The target is MutT, an 8-oxo-dGTP pyrophosphatase of the NUDIX family from the Rhizobium/Agrobacterium group. The binding site spans several strands, their neighboring loops and a hydrophobic patch near the C-terminus.

Target sequence: MTIELVRSWTRNDHLELATPARQIAQAGAICLRPRGEFGETEVLLISSRSHGGWGIPKGHIEPGETSFEAAQREAFEEAGVIGEVTKQRIGSFSYHKDKEGRLLRYAVAVHLLSVHDTAIDYPEKNSREVKWVPITTAGRELAYSGLREVFDKVISPVCP

The starting design is a 64-residue minibinder with three helices, the first of which makes most of the contacts.

Starting sequence: MFSKSDRALIFVFMAIFKLALRKRGAEKAVEVISKEFRRYNKDPEVFKEFMKEIKEYLEKYKKQ

Modelled complex:
């Protein structure tokens, strides 16, 4: 099997599996808020336009932006979240999206965000549903398996 | 002086610790969460502050 044949099979099975340089860079935030002194911490979920089900705020990293700045900005723009983001990413995941007949691959750097407020008005208020769920149930609702894996990486050592 | 990012990390790991405490009890929760915290932040002063918050929370929790 020549290198050209292997590349052809990769393109036939799943375009762009072997070409990470063609990925579109995004960042997203797992937003956490406390519920009282002894209440269970909640995670923010937003509705997914692409797959149905639930995800986290995420979007393109803009020129001159770090991934943690993009995650913080997207959390506000998509869900009205106001808080402090970690500079260290906790993981990443990829997904594909059909855009105008092209299959595009996105790579999402995932950060944690501590929430201390939510805005009544924000850019995408009426575009998606937003809900807060207990941290113990959040993983089961996530539509992207890669995102679920990132979430579980944080939670599994604590709650096998 | 702790950065905003350090404070955010402590805050979110305290949230995760509370979950561990409920599921596994104090001794195991402290062991696991301290190990996980150090994977994300290597500054010993930040770690010391995190452990201080755990200790303070545990004293309140035990009185409940």
């Amino acid at each position: 099997m020549t290198i050209e044949l292997v590349r052809s099979w990769t393109r036939n099975d799943h375009l762009e599996l072997a070409t990470p340089a063609r990925q579109i860079a995004q960042a997203g935030a797992i937003c956490l808020r406390p519920r009282g002194e002894f209440g269970e911490t909640e995670v923010l979920l937003i509705s997914s336009r692409s797959h149905g089900g639930w995800g986290i705020p995420k979007g393109h990293i803009e020129p001159g932006e770090t991934s943690f700045e993009a995650a913080q900005r997207e959390a506000f723009e998509e869900a009205g979240v106001i808080g402090e983001v970690t500079k260290q990413r906790i993981g990443s995941f990829s997904y594909h999206k059909d855009k105008e007949g092209r299959l595009l691959r996105y790579a999402v750097a995932v950060h944690l965000l501590s929430v201390h407020d939510t805005a009544i008005d924000y850019p995408e208020k009426n575009s998606r549903e937003v809900k807060w769920v207990p941290i113990t149930t959040a993983g089961r609702e996530l539509a992207y398996s890669g995102l679920r894996e990132v979430f579980d990486k944080v939670i599994s050592p604590v709650c096998p | 002086m702790f950065s905003k990012s350090d404070r955010a990390l402590i805050f979110v790991f305290m949230a995760i610790f509370k979950l561990a405490l409920r599921k596994r009890g104090a001794e195991k929760a402290v062991e696991v969460i301290s190990k996980e915290f150090r994977r994300y932040n290597k500054d010993p002063e930040v770690f010391k502050e995190f452990m201080k918050e755990i200790k303070e929370y545990l004293e309140k929790y035990k009185k409940q």

All structures and binding effects here are model predictions, and experiments might show otherwise. Each step mutates the binder and is compared with the working design, the best so far. Mutations carry forward only where stated.

## Step 1: Leu9 and Phe13

Changing Leu9 to Arg and Phe13 to Leu, both in the first helix, is predicted to impair binding greatly. Leu9 packs against target Thr86, which the arginine only grazes, and position 13 loses its faint touch on target Leu112. Replacing a fitted hydrophobic group with a long, charged one may be the cost, though the two mutations cannot be separated.

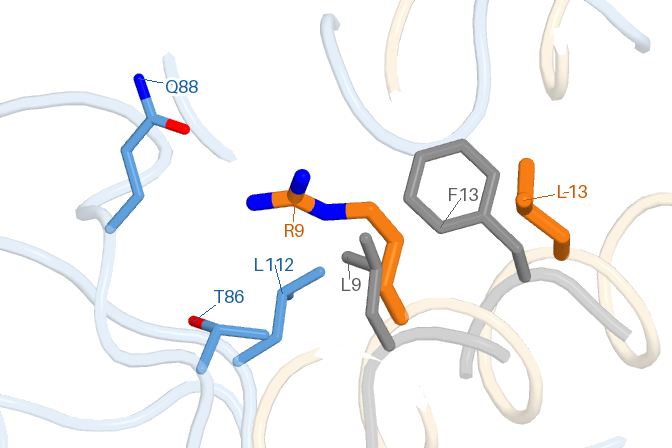
Leu9 to Arg and Phe13 to Leu near target Thr86, Gln88 and Leu112, with old side chains gray, new ones orange and target residues blue. Dashes in these pictures mark polar contacts in a single prediction; the text goes by what most predictions agree on, which may be fewer bonds.

## Step 2: Leu19 and Tyr57

Mutating Leu19 to Phe and Tyr57 to Phe is predicted to impair binding. Phe19 keeps the leucine's contacts with target Ile135, Thr136 and Cys159 and adds Ile155 and Val158. In the third helix, Phe57 lacks the hydroxyl to hydrogen-bond with the backbone of target Glu37. Either mutation could be responsible, but the added contacts bring no net gain.

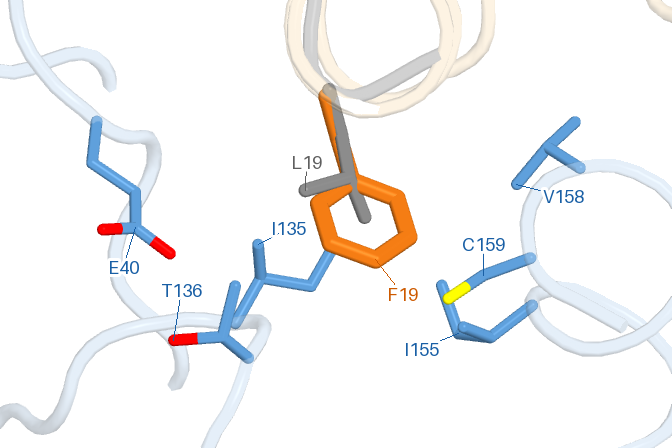
Leu19 to Phe among target Ile135, Thr136, Ile155, Val158 and Cys159.

## Step 3: Ala15

The mutation Ala15 to Met is predicted to improve binding greatly. From the middle of the first helix, alanine reaches only target Thr41. Methionine also packs against target Leu32, Arg33, Pro34 and Ser114, and a backbone hydrogen bond forms with Thr41. Its long, flexible side chain appears to fill space that alanine leaves empty. Met15 enters the working design.

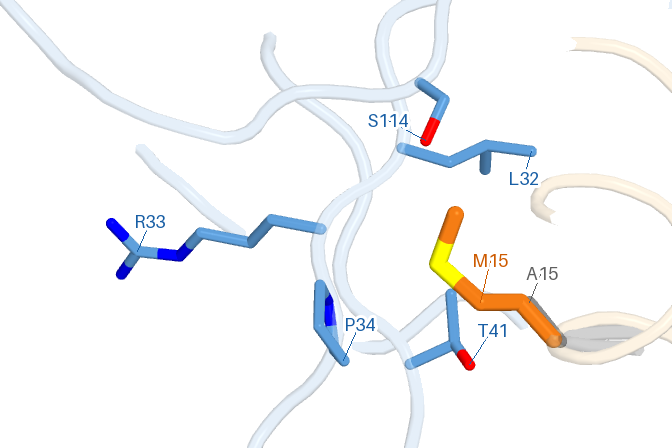
Ala15 to Met beside target Leu32, Arg33, Pro34, Thr41 and Ser114.

## Step 4: Val32

Changing Val32 to Ile in the second helix leaves predicted binding about the same. Valine touches target Pro157 and Val158, and isoleucine only Pro157, so the extra carbon finds no new partner.

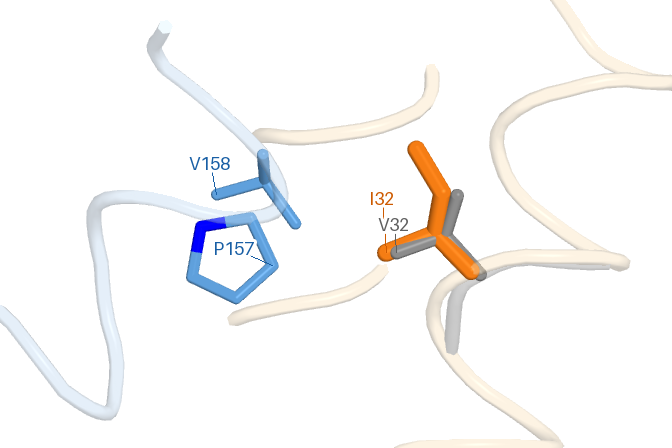
Val32 to Ile near target Pro157 and Val158.

## Step 5: Val12 and Met15

Together, Val12 to Ile and Met15 to Phe are predicted to impair binding severely. Ile12 adds target Leu113 to the valine's partners, Leu32, Leu112 and Ser114. Phe15 retains only target Pro34 and Thr41 and loses the backbone hydrogen bond. A rigid ring may fit poorly where methionine can bend, although crowding at position 12 could also contribute.

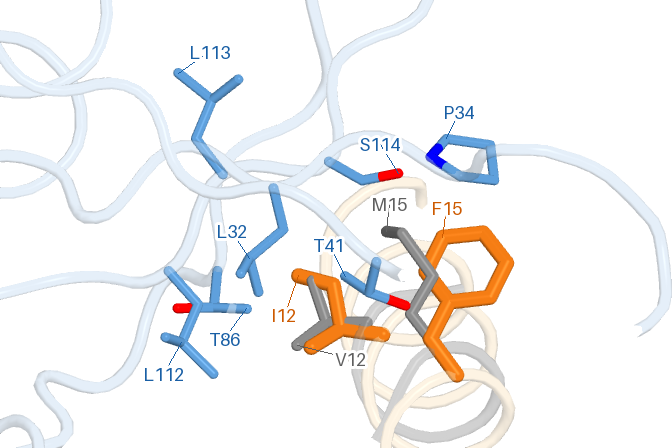
Val12 to Ile and Met15 to Phe near target Leu32, Pro34, Thr41, Leu112 and Ser114.

## Step 6: Met15 and Tyr57

With Met15 to Glu and Tyr57 to Ile, predicted binding barely changes. Glu15 packs less widely than methionine but still touches target Pro34 and hydrogen-bonds to Thr41, suggesting that a flexible polar chain can serve here. Ile57 gives up the tyrosine's contacts with target Glu37 and Phe38. Unless Glu15 compensates, these matter little, which casts suspicion on Phe19 in step 2.

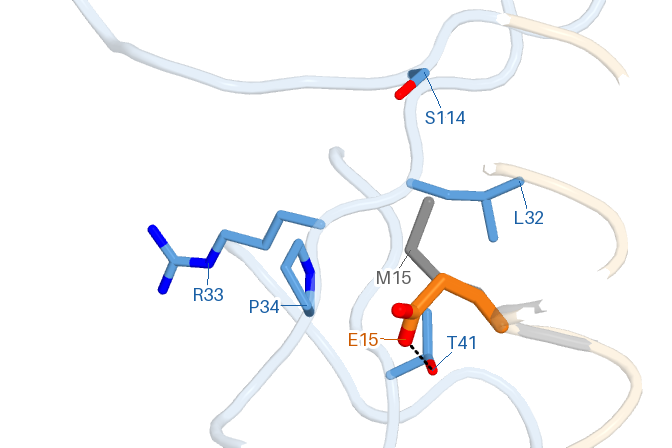
Met15 to Glu beside target Leu32, Pro34, Thr41 and Ser114.

## Step 7: Ile33 and Lys60

Mutating Ile33 to Met and Lys60 to Gln has little predicted effect on binding. Met33, in the second helix, gains packing on target Pro157, while Gln60 loses the lysine's salt bridge to target Glu37. The effects may cancel, or the salt bridge may be worth little, as is common at exposed sites.

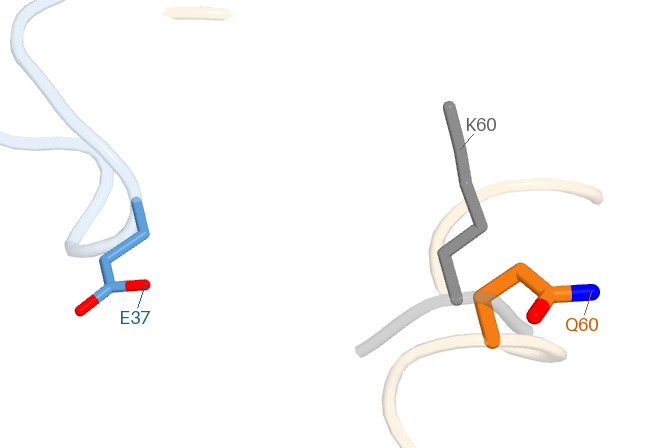
Lys60 to Gln near target Glu37.

## Step 8: Lys4

Changing Lys4 to Tyr, at the start of the first helix, is predicted to impair binding. Both side chains pack against target Glu84, so contacts alone do not explain the result. One possibility is that lysine's positive charge suits this acidic neighbor better.

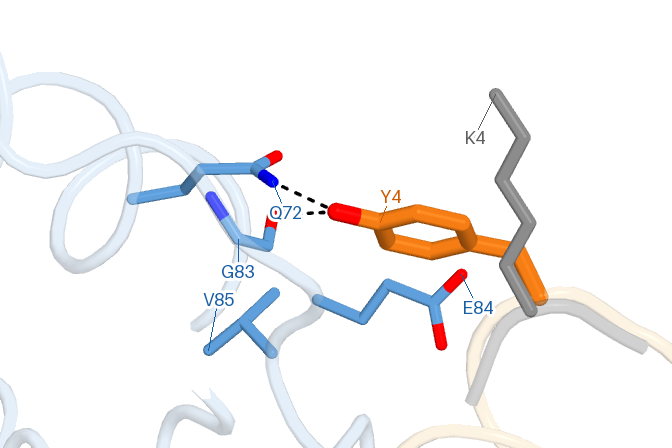
Lys4 to Tyr near target Glu84 and Val85.

## Step 9: Leu9 and Gln64

Binding is predicted to be impaired by Leu9 to Pro with Gln64 to Ser. Pro9 still touches target Thr86, but the terminal Ser64 no longer reaches target Phe38. Proline lacks the backbone NH that a helix needs, and a distorted helix could explain why binder Lys4 leaves target Glu84 and binder Ser5 loses its hydrogen bond to target Lys87.

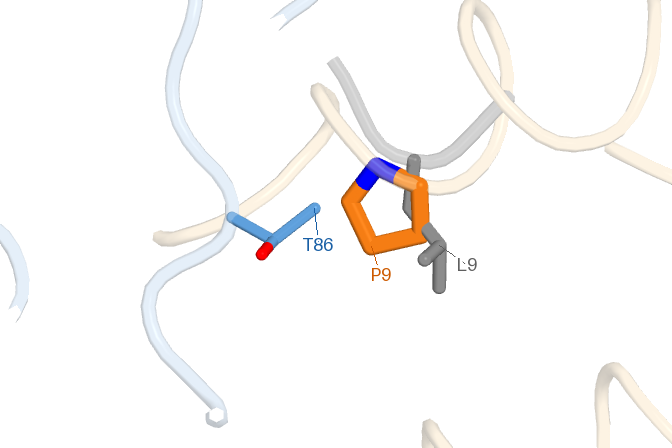
Leu9 to Pro against target Thr86.

## Step 10: Ala20 and Gln64

Changing Ala20 to Gln and Gln64 to Leu is predicted to impair binding sharply. Leu64 preserves the contact with target Phe38. Gln20 gains a hydrogen bond to the backbone of target Ile155 and packs on Pro157, but binder positions 16, 19 and 20 all lose their packing on target Val158. The larger side chain probably pushes the first helix off this hydrophobic patch.

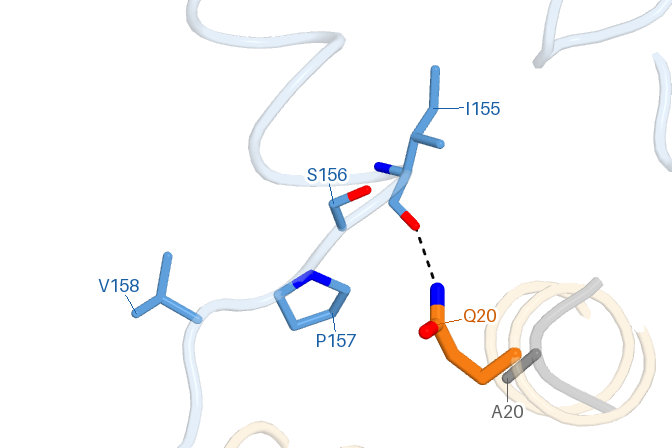
Ala20 to Gln near target Ile155, Ser156, Pro157 and Val158.

## Step 11: Phe11 and Phe13

The pair Phe11 to Asp and Phe13 to His is predicted to improve binding. In the working design, these first-helix rings only brush target Ser114 and Leu112, respectively. Asp11 remains marginal and His13 makes no lasting contact, while binder Leu19 gains packing on target Cys159. The contacts explain little, though shedding underused hydrophobic bulk may help the helix settle. Both mutations join the working design.

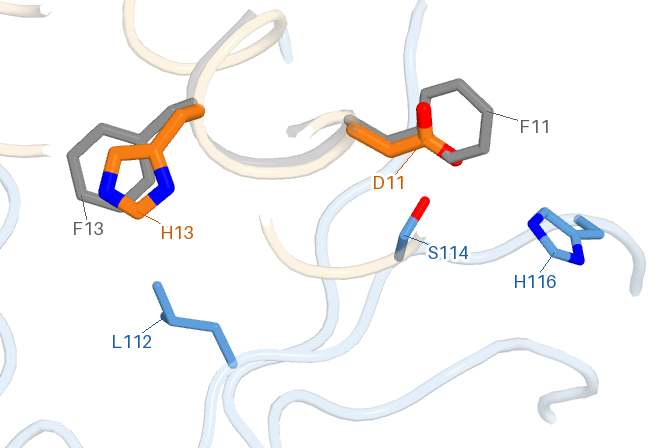
Phe11 to Asp and Phe13 to His near target Leu112, Ser114 and His116.

## Step 12: Ile16 and Lys48

Predicted binding holds steady with Ile16 to Leu and Lys48 to Asn. Leucine keeps the isoleucine's contact with target Val154 but not Val158, so this position seems to tolerate a change in branching. Position 48, in the third helix, stays clear of the target.

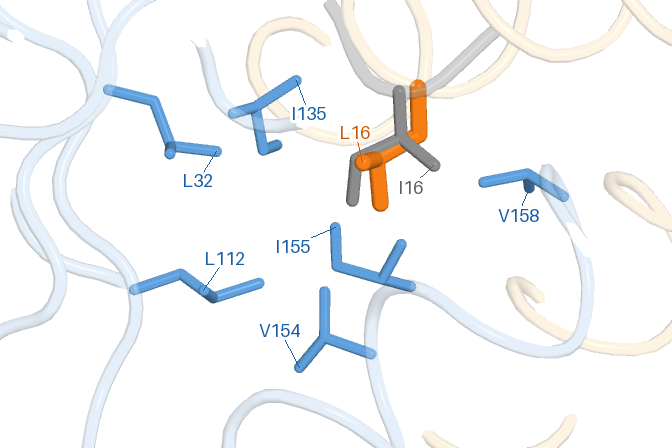
Ile16 to Leu near target Val154, Ile155 and Val158.

## Step 13: Ala8 and Val12

Mutating Ala8 to Leu and Val12 to Leu is predicted to impair binding greatly. Leu8 adds target Thr86 to its contacts with Glu84 and Val85, while Leu12 loses target Leu32. Binder Ser5 and Leu9 also part from target Lys87 and Thr86. As may be the case in step 5, added bulk seems to keep the helix from lying close against the strands.

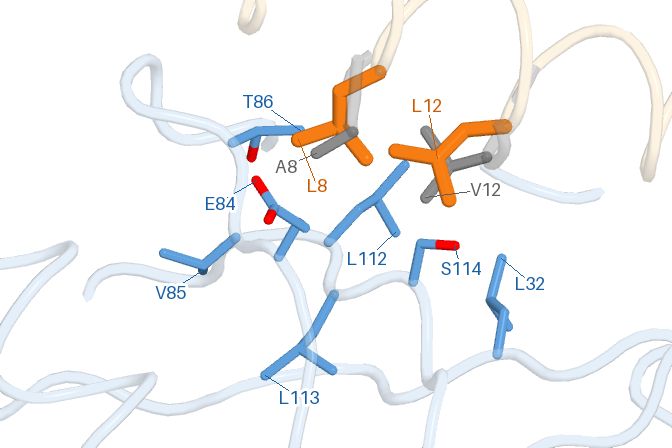
Ala8 to Leu and Val12 to Leu near target Leu32, Glu84, Val85, Thr86 and Leu112.

## Step 14: Met15 and Tyr40

Combining Met15 to Ala with Tyr40 to Gly is predicted to impair binding severely. Ala15 packs only on target Leu32, and step 3 suggests that this reversal alone is costly. Gly40 also gives up the tyrosine's packing on target Gln88 and Ile90, and may loosen the second helix.

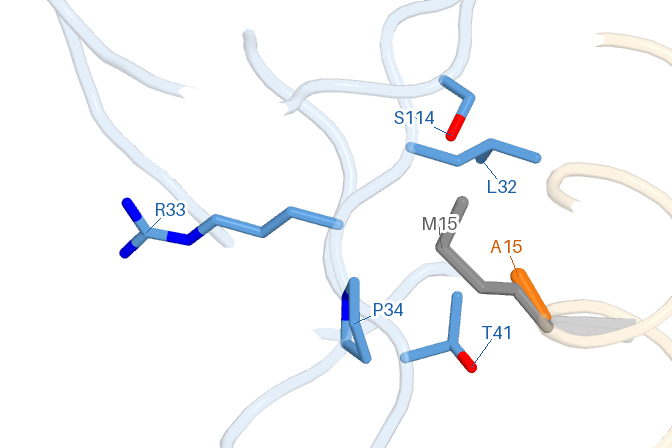
Met15 to Ala beside target Leu32, Arg33, Pro34, Thr41 and Ser114.

## Step 15: Lys18 and Pro44

Changing Lys18 to Arg and Pro44 to Glu makes no appreciable difference to predicted binding. Lysine skims a target loop, whereas arginine hydrogen-bonds to the backbone of its Gly36, Glu37 and Gly39 and packs on Phe38. These bonds may merely replace bonds to water. Position 44 makes no lasting target contact in either form.

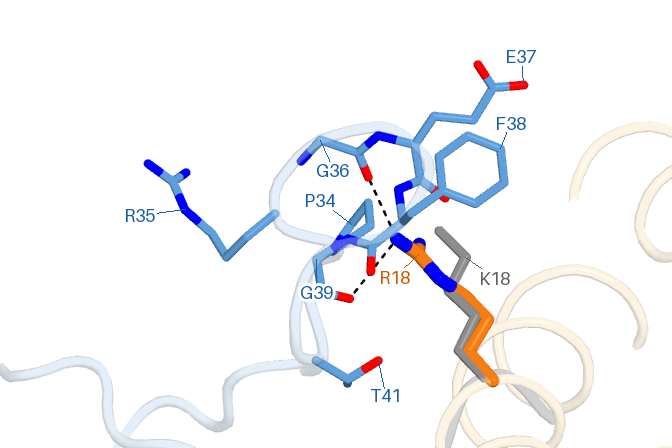
Lys18 to Arg beside target Gly36, Glu37, Phe38 and Gly39.

## Step 16: Met15 and Met51

With Met15 to Leu and Met51 to Gln, binding is predicted to stay much the same. Leu15 keeps the packing on target Leu32, Arg33 and Pro34 and the backbone hydrogen bond to Thr41, so it appears to fill enough of the methionine's space. Position 51 lies away from the interface.

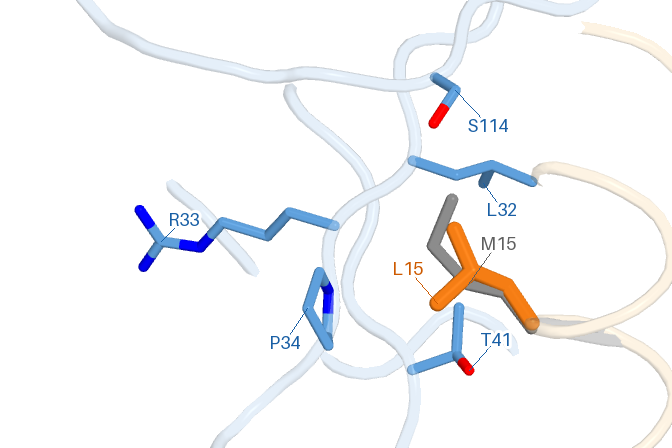
Met15 to Leu beside target Leu32, Arg33, Pro34 and Thr41.

## Step 17: Lys23

The mutation Lys23 to Asn leaves predicted binding essentially unchanged. Lysine packs on target Cys159, which the shorter asparagine only grazes. This contact, late in the first helix, seems dispensable.

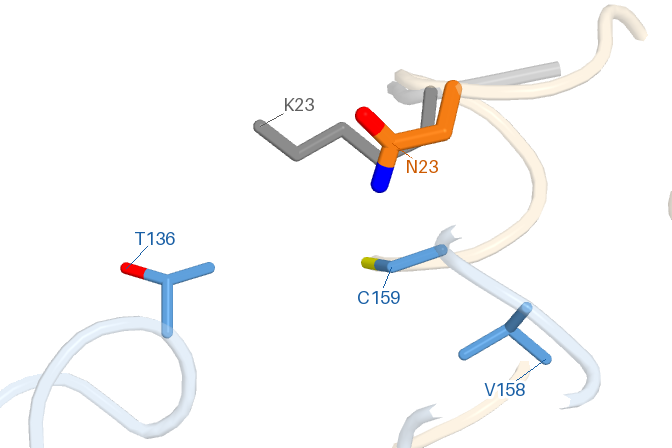
Lys23 to Asn near target Val158 and Cys159.

## Step 18: Glu36 and Arg39

Mutating Glu36 to Gln and Arg39 to Asp, both in the second helix, is predicted to be roughly neutral for binding. Gln36 stays on target Pro157, and its amide can donate a hydrogen bond to the backbone of Val154. Asp39 loses a faint contact with target Gln88. Binder Ile16 shifts from target Val154 and Val158 to Pro157, perhaps offsetting any gain.

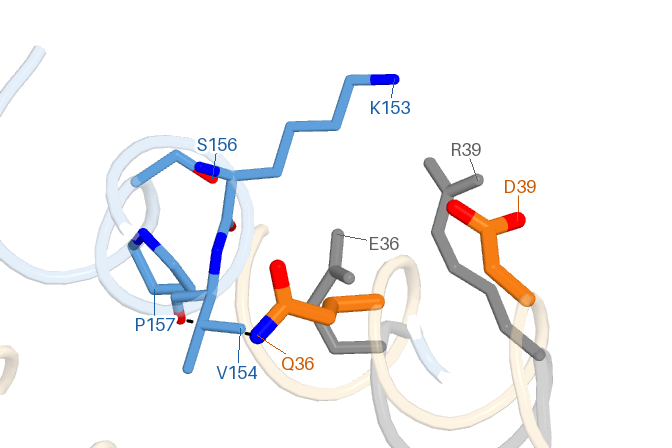
Glu36 to Gln and Arg39 to Asp, with target Lys153, Val154, Ser156 and Pro157.

## Step 19: Leu19

Changing Leu19 to Lys is predicted to impair binding greatly. Leucine nestles among target Ile135, Val158 and Cys159, whereas the lysine variant cannot be placed reliably on the target. Burying a charge among these nonpolar side chains is the likely penalty.

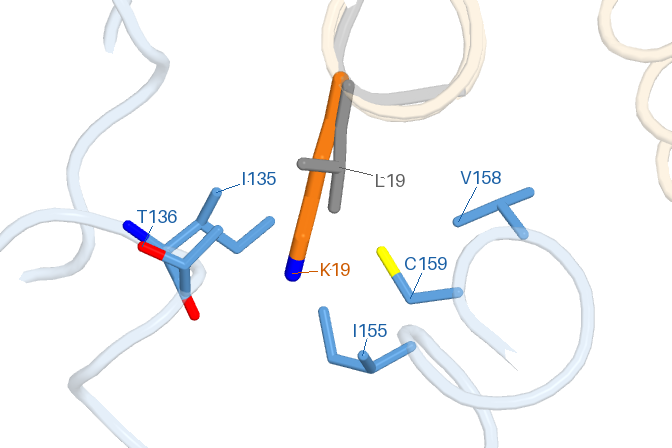
Leu19 to Lys, overlaid on the working design's pose, near target Ile135, Val158 and Cys159.

## What the predictions favor

The best design is the working design from step 11, carrying Ala15 to Met, Phe11 to Asp and Phe13 to His. Its interface is modelled with confidence, and it is predicted to bind much better than the starting design.

Final sequence: MFSKSDRALIDVHMMIFKLALRKRGAEKAVEVISKEFRRYNKDPEVFKEFMKEIKEYLEKYKKQ

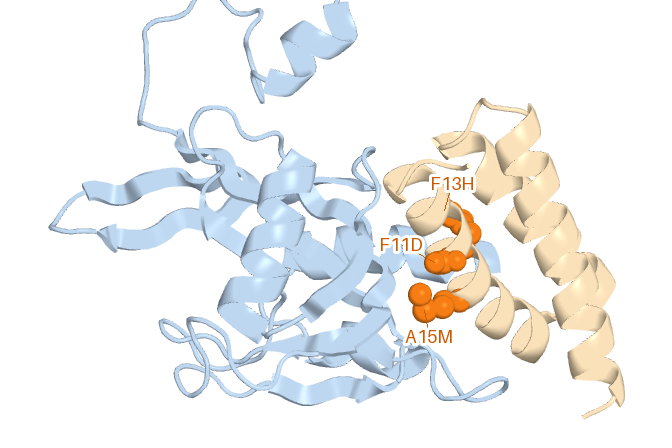
The final complex, with the target pale blue, the binder pale orange and side chains that differ from the start as orange spheres.

The predictions favor an interface carried by the binder's first helix. Position 15 needs a medium-length side chain that reaches toward target Pro34 and Thr41. Methionine gives the clearest gain, and leucine and glutamate are tolerated in paired mutations, while variants with alanine or phenylalanine fare poorly. Against the target's hydrophobic patch around Ile135, Val154 and Val158, the preferred binder residues are leucine at 19, isoleucine or leucine at 16 and a small alanine at 20. Along the strands, the predictions favor keeping binder Ala8 and Val12 small, Leu9 against target Thr86 and Lys4 beside target Glu84. Polar residues at binder positions 11 and 13 do better, as a pair, than phenylalanines.

The changes to avoid are a charge at position 19 and, judging from paired mutations, proline or arginine at 9 and extra bulk at 8, 12, 19 or 20. Added hydrogen bonds at the rim bring no clear predicted gain, so close packing of the first helix comes first.